Antibody substitutions against a Clostridium tagluense protein

The target is the peptide maturation system acyl carrier-related protein of Clostridium tagluense: MNLKRKSENMINTENILVEIFLKRANINFKDNFQLKKENLLGSKINIPVRELVLALFDVQEKFSISISSEILLSGKFNTFNNINNIVSVAINDKESC

The starting antibody Fv, its residues marked HC (heavy chain) or LC (light chain) and numbered sequentially along each: VH: QVQLVQSGAEVKKPGSSVKVSCKASGYDFSRYNMHWVRQAPGQGLEWMGWISQKYDNIQYNEKFKGRVTITADKSTSTAYMELSSLRSEDTAVYYCARNVRGRRYWGQGTTVTVSS VL: DIQMTQSPSSLSASVGDRVTITCKASQNVFNRLAWYQQKPGKAPKSLISSASRLQSGVPSRFSGSGSGTDFTLTISSLQPEDFATYFCQQYWEFPFTFGQGTKVEIK

The predicted pose of the binder on its target:
């Protein structure tokens, strides 16, 4: 197996999200995978609300997607795992057009 | 026109592996995702996983417990699904599928029969 | 996993009848719900996406409605070519899951 080729093919939504939250929450979710299920505004992570809003804009820009107000009002933009799901589904929708 | 052409039917023994191919034409293969779905005889549809090549986003149905590997070869416009440690319950028709402009296209299906 | 439950499992109807098939999700799937038609020996064919969006080339007698957990596929005037099995599928959350199917038989 070619490690260089494997590394080049591992660009994925999760890695992009890890970089966004490293910037916005100062947490590397690749190294802290147990925190992926935790509420970003909860006491274990406690991201400032402003940074979570900026993360939303980063996500929409990086993936060229729009996250619907229905999803946002439902409160699902709240954990790394939920955000990864939202982005993956939105990519599926965009790649269907 | 969009086409998805799958490899031919296979008969396999329990414990072996099968690798089904899905060759795409009529669209930019790298732009769109590919799903794998199976259907056991007389049964409903079961989603196995998908790949988005643009984002290298690969998702699997956990029910297969790591027995499924989904890959793609951009140079041949071909997607692959490999299922290992085959059991008789894996006897099914395996489909590749993808959406282009709001319309889902399906391969013709690949029948995999697992028997001793 | 989100369980999708269809009703009925099968039905018999005459040409011209209005047919209604329901699909219930065990959790909110928003509008991320698709409907498929499958005839024996054939791959499934997409009818509806986003709960209500009719796919290109699908006759207008097909319509979908609902959001959240309760969804309906309606065939306003059943035709002989509509004999098939119909599946719903949620695509809100991995793993994507299908209903068990509804077989529509023409009397």
């Amino acid at each position: 197996m070619n490690l260089k080729r494997k590394s080049e093919n591992m660009i994925n939504t999760e890695n992009i999200l890890v970089e966004i939250f490293l910037k916005r929450a100062n947490i590397n979710f690749k190294d802290n995978f147990q925190l992926k299920k935790e509420n970003l505004l909860g006491s274990k992570i406690n991201i400032p609300v402003r940074e979570l809003v900026l993360a939303l804009f980063d996500v929409q820009e990086k993936f060229s997607i729009s996250i619907s107000s229905e999803i946002l009002l439902s409160g699902k933009f709240n954990t790394f795992n939920n955000i990864n799901n939202i982005v993956s589904v939105a990519i599926n929708d965009k790649e269907s057009c | 026109q969009v086409q998805l052409v799958q490899s031919g039917a296979e008969v396999k023994k329990p414990g072996s592996s099968v690798k089904v191919s899905c060759k795409a034409s009529g669209y930019d293969f790298s732009r769109y995702n590919m799903h794998w779905v199976r259907q056991a005889p007389g049964q409903g549809l079961e989603w196995m996983g998908w790949i988005s090549q643009k984002y290298d986003n690969i998702q699997y149905n956990e029910k297969f417990k790591g027995r499924v590997t989904i890959t793609a070869d951009k140079s041949t416009s071909t997607a692959y699904m490999e299922l290992s440690s085959l059991r008789s319950e894996d006897t099914a028709v395996y489909y590749c599928a993808r959406n282009v402009r709001g319309r889902r296209y399906w391969g013709q299906g690949t029948t995999v029969t697992v028997s001793s | 996993d989100i369980q999708m439950t269809q009703s009925p499992s099968s039905l018999s109807a005459s040409v011209g009848d209005r047919v209604t098939i329901t699909c219930k999700a065990s959790q909110n799937v928003f509008n991320r719900l698709a409907w498929y038609q499958q005839k024996p020996g054939k791959a499934p064919k997409s009818l509806i996406s986003s709960a209500s969006r009719l796919q290109s080339g699908v006759p207008s007698r097909f319509s979908g409605s609902g959001s959240g957990t309760d969804f309906t596929l309606t065939i306003s005037s059943l035709q002989p070519e509509d004999f098939a099995t119909y599946f719903c599928q949620q695509y809100w959350e991995f793993p994507f899951t299908f209903g068990q199917g509804t077989k529509v038989e023409i009397k």

All structures and binding effects here are computed predictions, not measurements.

Q: Do HC aspartate 56 to asparagine and LC phenylalanine 96 to glycine compromise recognition?

A: No, predicted recognition improves, and this candidate becomes the parent. In CDR-H2, HC Asn56 still rests against target Asn12 but loses a backbone hydrogen bond with Ile11. Removing the LC Phe96 ring ends a faint contact with Val89 and may make room for LC Phe94, which now packs against Asn92. HC Asn99 and Gly102 release Ser96.

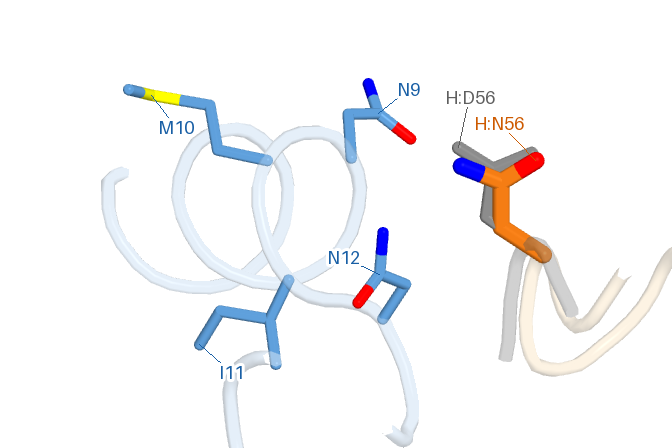
HC aspartate 56 to asparagine near target Ile11 and Asn12, with the old side chain gray, the new orange and target residues blue. Only one of the repeated predictions is pictured each time, with dashes for its possible hydrogen bonds; some don't hold up in repeat predictions, and the text doesn't count them.

Q: Which way does binding move with HC tyrosine 55 to arginine, LC arginine 32 to leucine and LC glutamate 93 to serine?

A: Sharply downward in the prediction, with no reliable pose. In the parent, HC Tyr55 lies against target Thr13, Phe63, Ile91 and Lys94, a patch likely unsuited to arginine. Leucine cannot keep LC Arg32's salt bridge with Asp93.

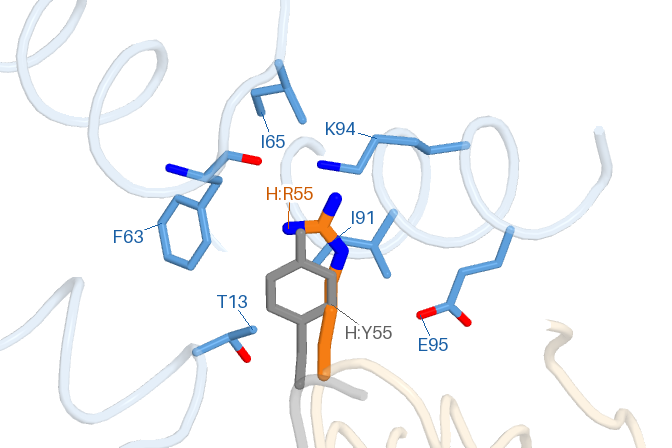
HC tyrosine 55 to arginine, overlaid on the parent's pose, near target Phe63, Ile91 and Lys94.

Q: Does LC glutamate 93 to leucine make the antibody bind better?

A: No, predicted binding is far worse, and the pose is uncertain. This CDR-L3 glutamate only grazes target Lys76, Asn85 and Val89, but its charge may complement the lysine.

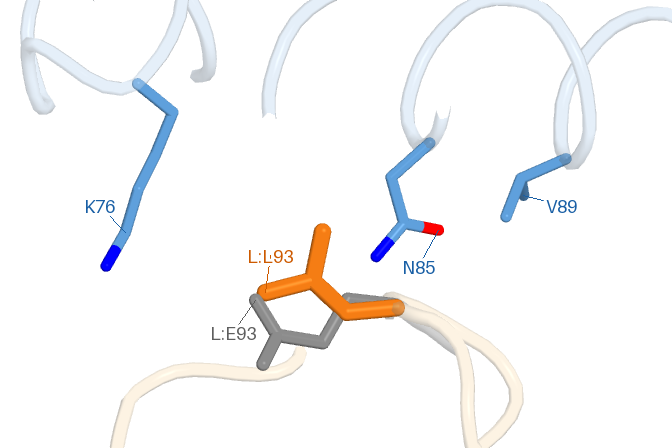
LC glutamate 93 to leucine near target Lys76, Asn85 and Val89.

Q: Do HC arginine 31 to glycine, LC phenylalanine 30 to glutamate and LC arginine 32 to tyrosine compromise recognition?

A: Yes, predicted recognition suffers badly, leaving no dependable pose. CDR-L1 gives up the arginine that pairs with target Asp93 and puts an acid where phenylalanine met Glu70, plausibly trading attraction for repulsion. HC Arg31 only brushes Glu95.

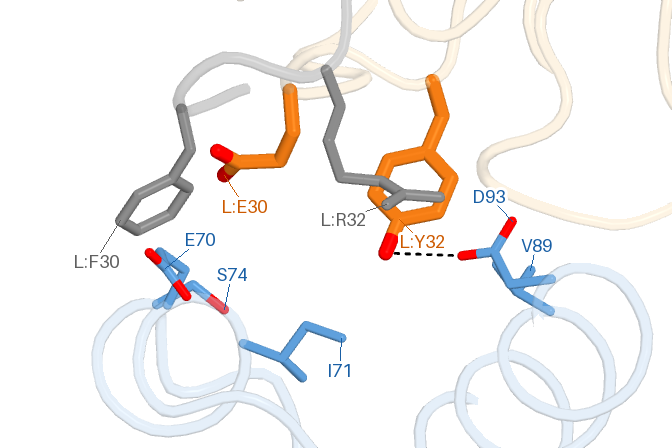
LC arginine 32 to tyrosine and phenylalanine 30 to glutamate near target Glu70 and Asp93.

Q: For HC serine 52 to aspartate, asparagine 56 to glycine and valine 100 to leucine, indicate the direction of any change.

A: Steeply downward: no convincing complex is predicted. HC Ser52 hydrogen-bonds to target Glu95, which would probably repel aspartate, and glycine lacks a side chain to rest against Asn12.

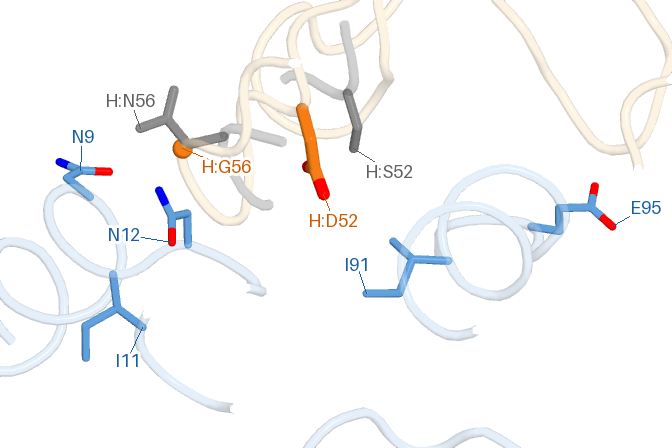
HC asparagine 56 to glycine and serine 52 to aspartate near target Asn12 and Glu95.

Q: Do HC lysine 54 to serine, HC tyrosine 55 to histidine and LC phenylalanine 30 to glycine help binding?

A: Yes, predicted binding goes up, giving a new parent. HC Ser54 removes a positive charge beside target Lys94, and both it and HC His55 hydrogen-bond to Glu95. These gains, with a new HC Trp50 bond to Asn92 and backbone bonds to Asn12 and Ser96, apparently outweigh reduced packing at HC 55 and LC 30.

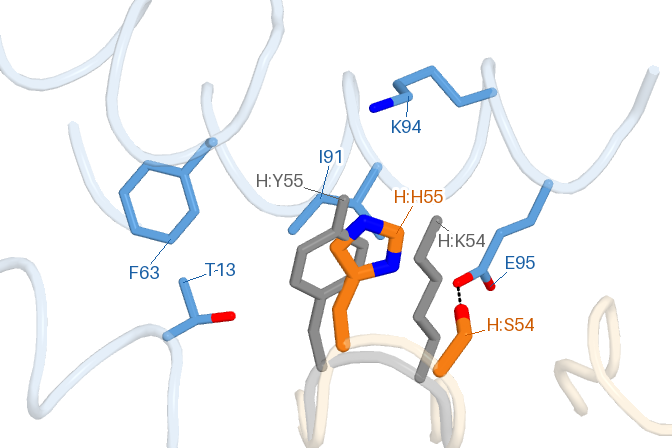
HC tyrosine 55 to histidine and lysine 54 to serine near target Ile91, Lys94 and Glu95.

Q: Do HC valine 100 to isoleucine and LC phenylalanine 94 to serine compromise recognition?

A: Yes, severely, with no trustworthy pose predicted. HC Val100 only skims target Ser96, whereas the LC Phe94 ring covers Ser88, Val89 and Asn92. Losing that cover is the likelier cause.

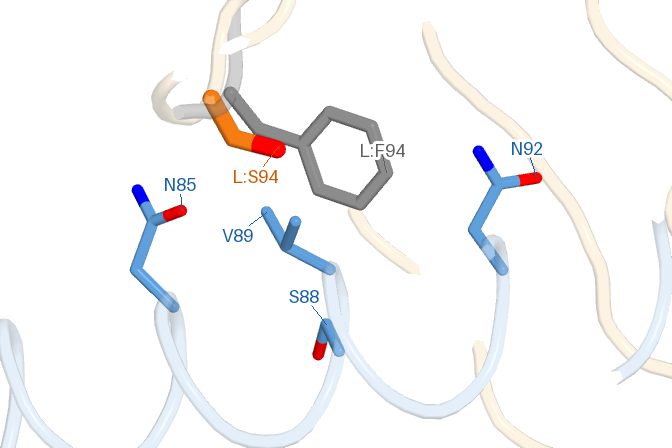
LC phenylalanine 94 to serine, overlaid on the parent's pose, near target Ser88, Val89 and Asn92.

Q: Which way does binding move with HC serine 52 to histidine, HC glycine 102 to serine and LC arginine 32 to isoleucine?

A: Far downward in the model, which cannot place the antibody reliably. Histidine may crowd target Glu95, serine may strain the CDR-H3 backbone bonded to Ser96, and isoleucine cannot pair with Asp93.

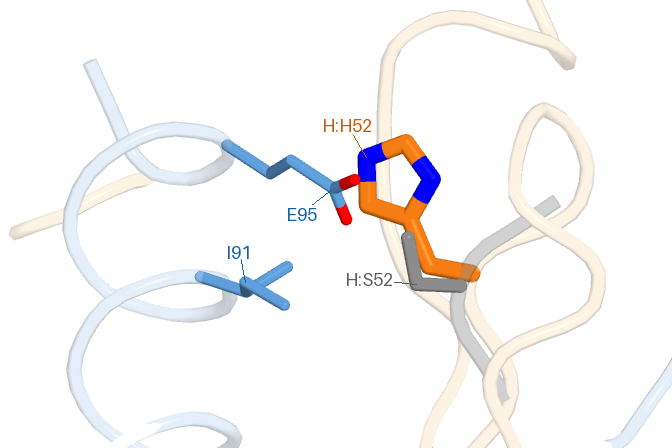
HC serine 52 to histidine, overlaid on the parent's pose, near target Ile91 and Glu95.

Q: Do HC serine 52 to leucine and isoleucine 58 to leucine improve binding?

A: No, predicted binding is much worse. HC Leu58 remains peripheral, while HC Leu52 cannot hydrogen-bond to target Glu95. HC His55 also loses Glu95, and HC Trp50 loses its Ile91 packing and Asn92 bond, suggesting that bulk at 52 displaces its neighbors.

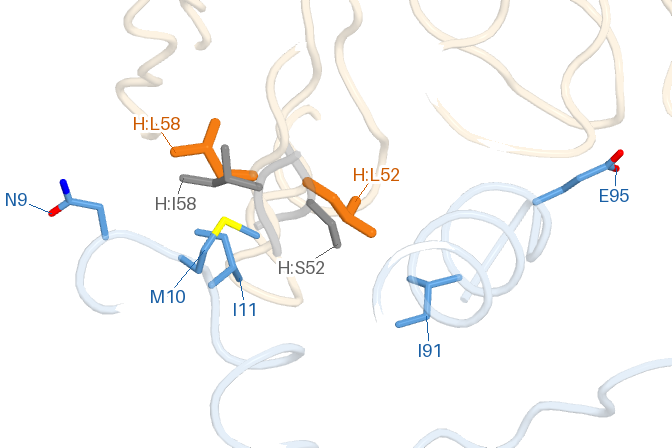
HC isoleucine 58 to leucine and serine 52 to leucine near target Met10, Ile91 and Glu95.

Q: Do LC asparagine 28 to threonine and tyrosine 91 to arginine compromise recognition?

A: No, predicted recognition is essentially unaffected, and the parent stays. Old and new side chains alike only graze target Glu70 and Val89, respectively, which may explain the tolerance. HC Gly102 loses its Ser96 bond.

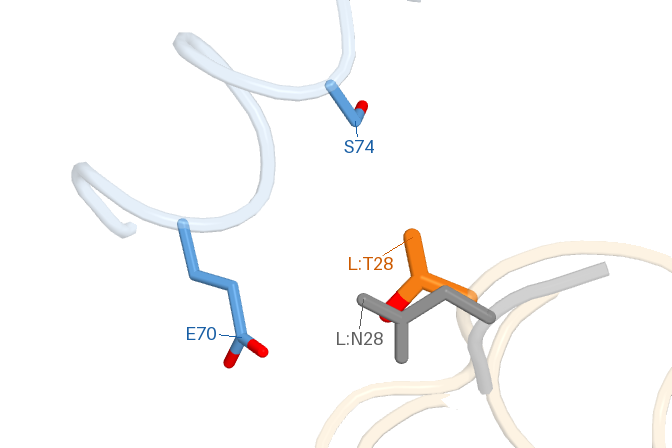
LC asparagine 28 to threonine near target Glu70 and Ser74.

Q: For HC tyrosine 32 to arginine, asparagine 33 to lysine and serine 54 to lysine, indicate the direction of any change.

A: Strongly downward, with no credible pose predicted. HC Asn33 and Ser54 hydrogen-bond to target Asn92 and Glu95, respectively. Long cationic replacements may fit poorly despite the nearby acid, and HC Lys54 could again repel Lys94.

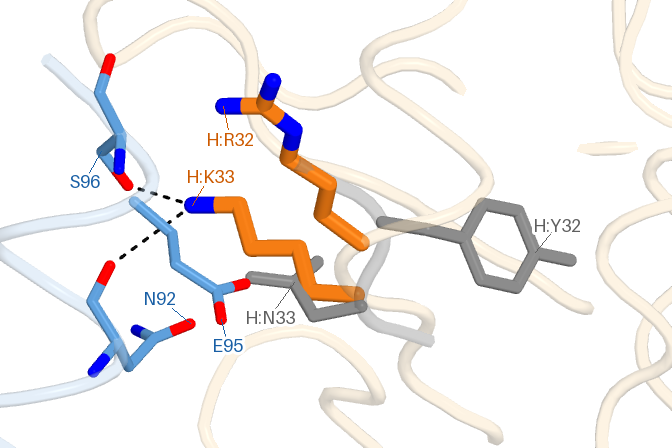
HC asparagine 33 to lysine and tyrosine 32 to arginine near target Asn92 and Glu95.

Q: Does HC glutamine 53 to alanine make the antibody bind better?

A: Yes, predicted binding rises, and this becomes the parent. Glutamine has no lasting target contact, whereas alanine's backbone hydrogen-bonds to target Glu95. The smaller residue may let CDR-H2 settle differently, although HC Ser52 and His55 lose their Glu95 bonds and HC Asn33 its Asn92 bond.

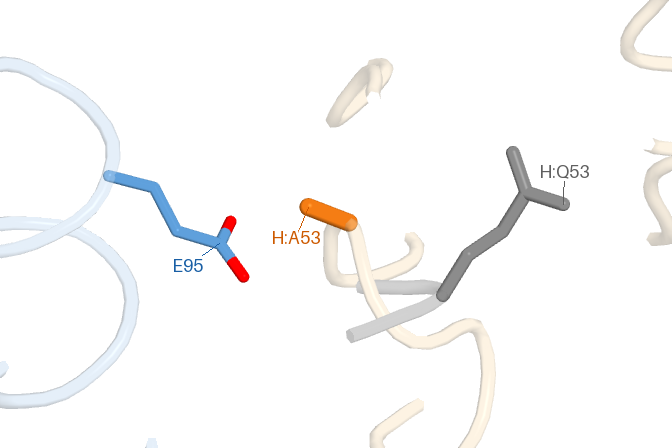
HC glutamine 53 to alanine near target Glu95.

Q: Do HC arginine 101 to lysine and LC tyrosine 91 to threonine compromise recognition?

A: No, predicted recognition improves, and both are carried forward. HC Lys101 keeps the backbone bond with target Ser96, and LC Thr91 still just brushes Val89. HC Asn33 loses its Glu95 packing and HC Asn99 its Ser96 bond, so the contacts do not explain the gain.

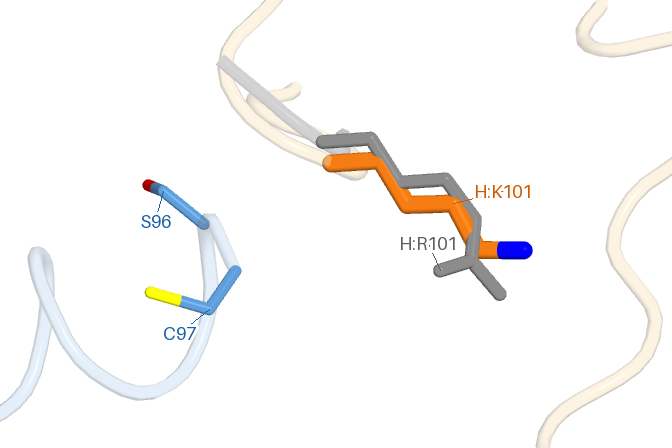
HC arginine 101 to lysine near target Ser96 and Cys97.

Q: Which way does binding move with HC serine 52 to methionine and asparagine 57 to glutamate?

A: Sharply downward, and the modelled pose is unreliable. Methionine may crowd target Ile91 and Glu95, while a longer, charged glutamate may disrupt HC Asn57's packing against Thr13 and hydrogen bond to Ser88.

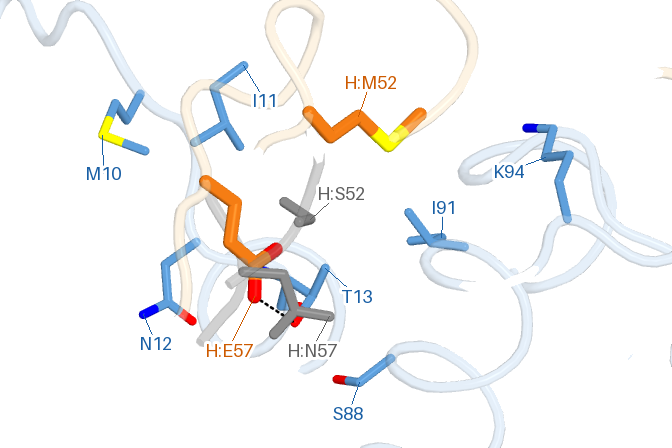
HC asparagine 57 to glutamate and serine 52 to methionine near target Thr13, Ser88 and Ile91.

Q: Do HC serine 52 to proline and LC arginine 32 to lysine help binding?

A: No, predicted binding is far worse. LC Lys32 preserves the salt bridge with target Asp93. HC Pro52 loses serine's light contact with Ile91, and HC Trp50 its Asn92 bond, perhaps because proline constrains the loop.

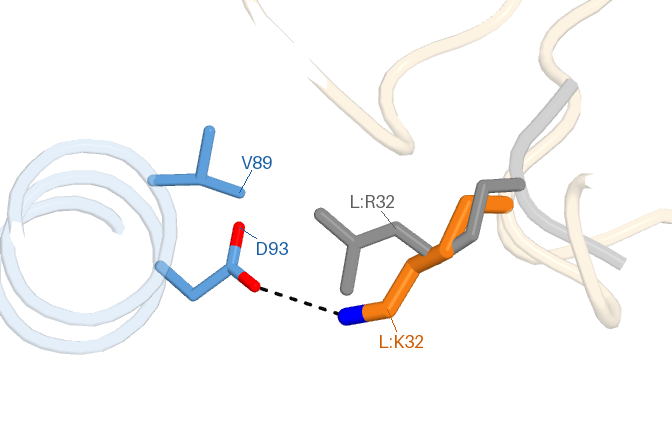
LC arginine 32 to lysine near target Val89 and Asp93.

Q: Do HC arginine 31 to lysine, HC serine 52 to proline and LC arginine 32 to lysine compromise recognition?

A: Yes, predicted recognition falls greatly. Neither residue at HC 31 holds the target, and the Asp93 bridge survives. New hydrogen bonds from HC Asn56 to target Ile11 and HC Asn57 to Asn84 bring no rescue, and HC Trp50 again loses its Asn92 bond.

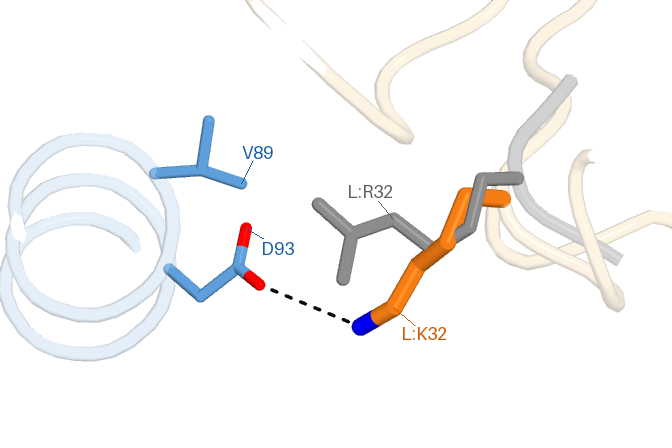
LC arginine 32 to lysine beside target Val89 and Asp93.

Q: For HC arginine 31 to lysine and serine 52 to proline, indicate the direction of any change.

A: Far downward in the prediction, even with LC Arg32 intact. HC Asn33 regains packing against target Glu95, but the HC Trp50 bond to Asn92 disappears again. Proline, shared by all three candidates that show this pattern, is the probable cause.

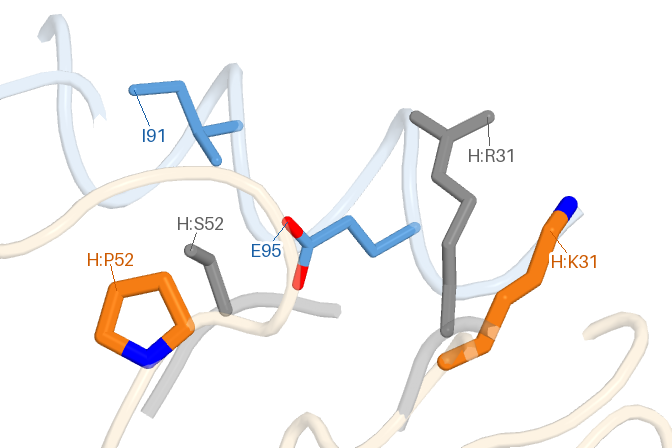
HC serine 52 to proline and arginine 31 to lysine near target Ile91 and Glu95.

The best design carries HC Ala53, Ser54, His55, Asn56 and Lys101 with LC Gly30, Thr91 and Gly96, and is predicted to bind far better than the start: VH: QVQLVQSGAEVKKPGSSVKVSCKASGYDFSRYNMHWVRQAPGQGLEWMGWISASHNNIQYNEKFKGRVTITADKSTSTAYMELSSLRSEDTAVYYCARNVKGRRYWGQGTTVTVSS VL: DIQMTQSPSSLSASVGDRVTITCKASQNVGNRLAWYQQKPGKAPKSLISSASRLQSGVPSRFSGSGSGTDFTLTISSLQPEDFATYFCQQTWEFPGTFGQGTKVEIK

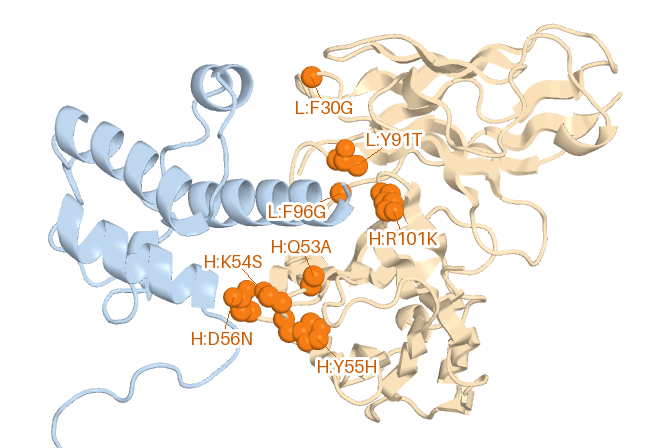
The final complex, with the target pale blue, the antibody pale orange and changed side chains as orange spheres.

The predictions favor aromatic cover of the target helix bearing Ser88, Val89, Ile91 and Asn92, supplied by HC Trp50 and LC Phe94, with LC Trp92 against Glu70 and Ile71. Hydrogen bonds run from HC His35 and Trp50 to Asn92, and from HC Asn57 and Gln59 to Ser88. Backbone bonds tie HC Asn56 to Asn12 and Thr13, HC Ala53 to Glu95, and HC Lys101 and Gly102 to Ser96.

They also favor complementary charges, with arginine at LC 32 for target Asp93 and glutamate at LC 93 for Lys76, and small residues at HC 52 to 54. Avoid leucine at LC 93 and, more tentatively, an uncharged LC 32, a small LC 94 or lysine at HC 54. Keep serine at HC 52: every candidate replacing it is predicted to bind far worse, though none changes it alone.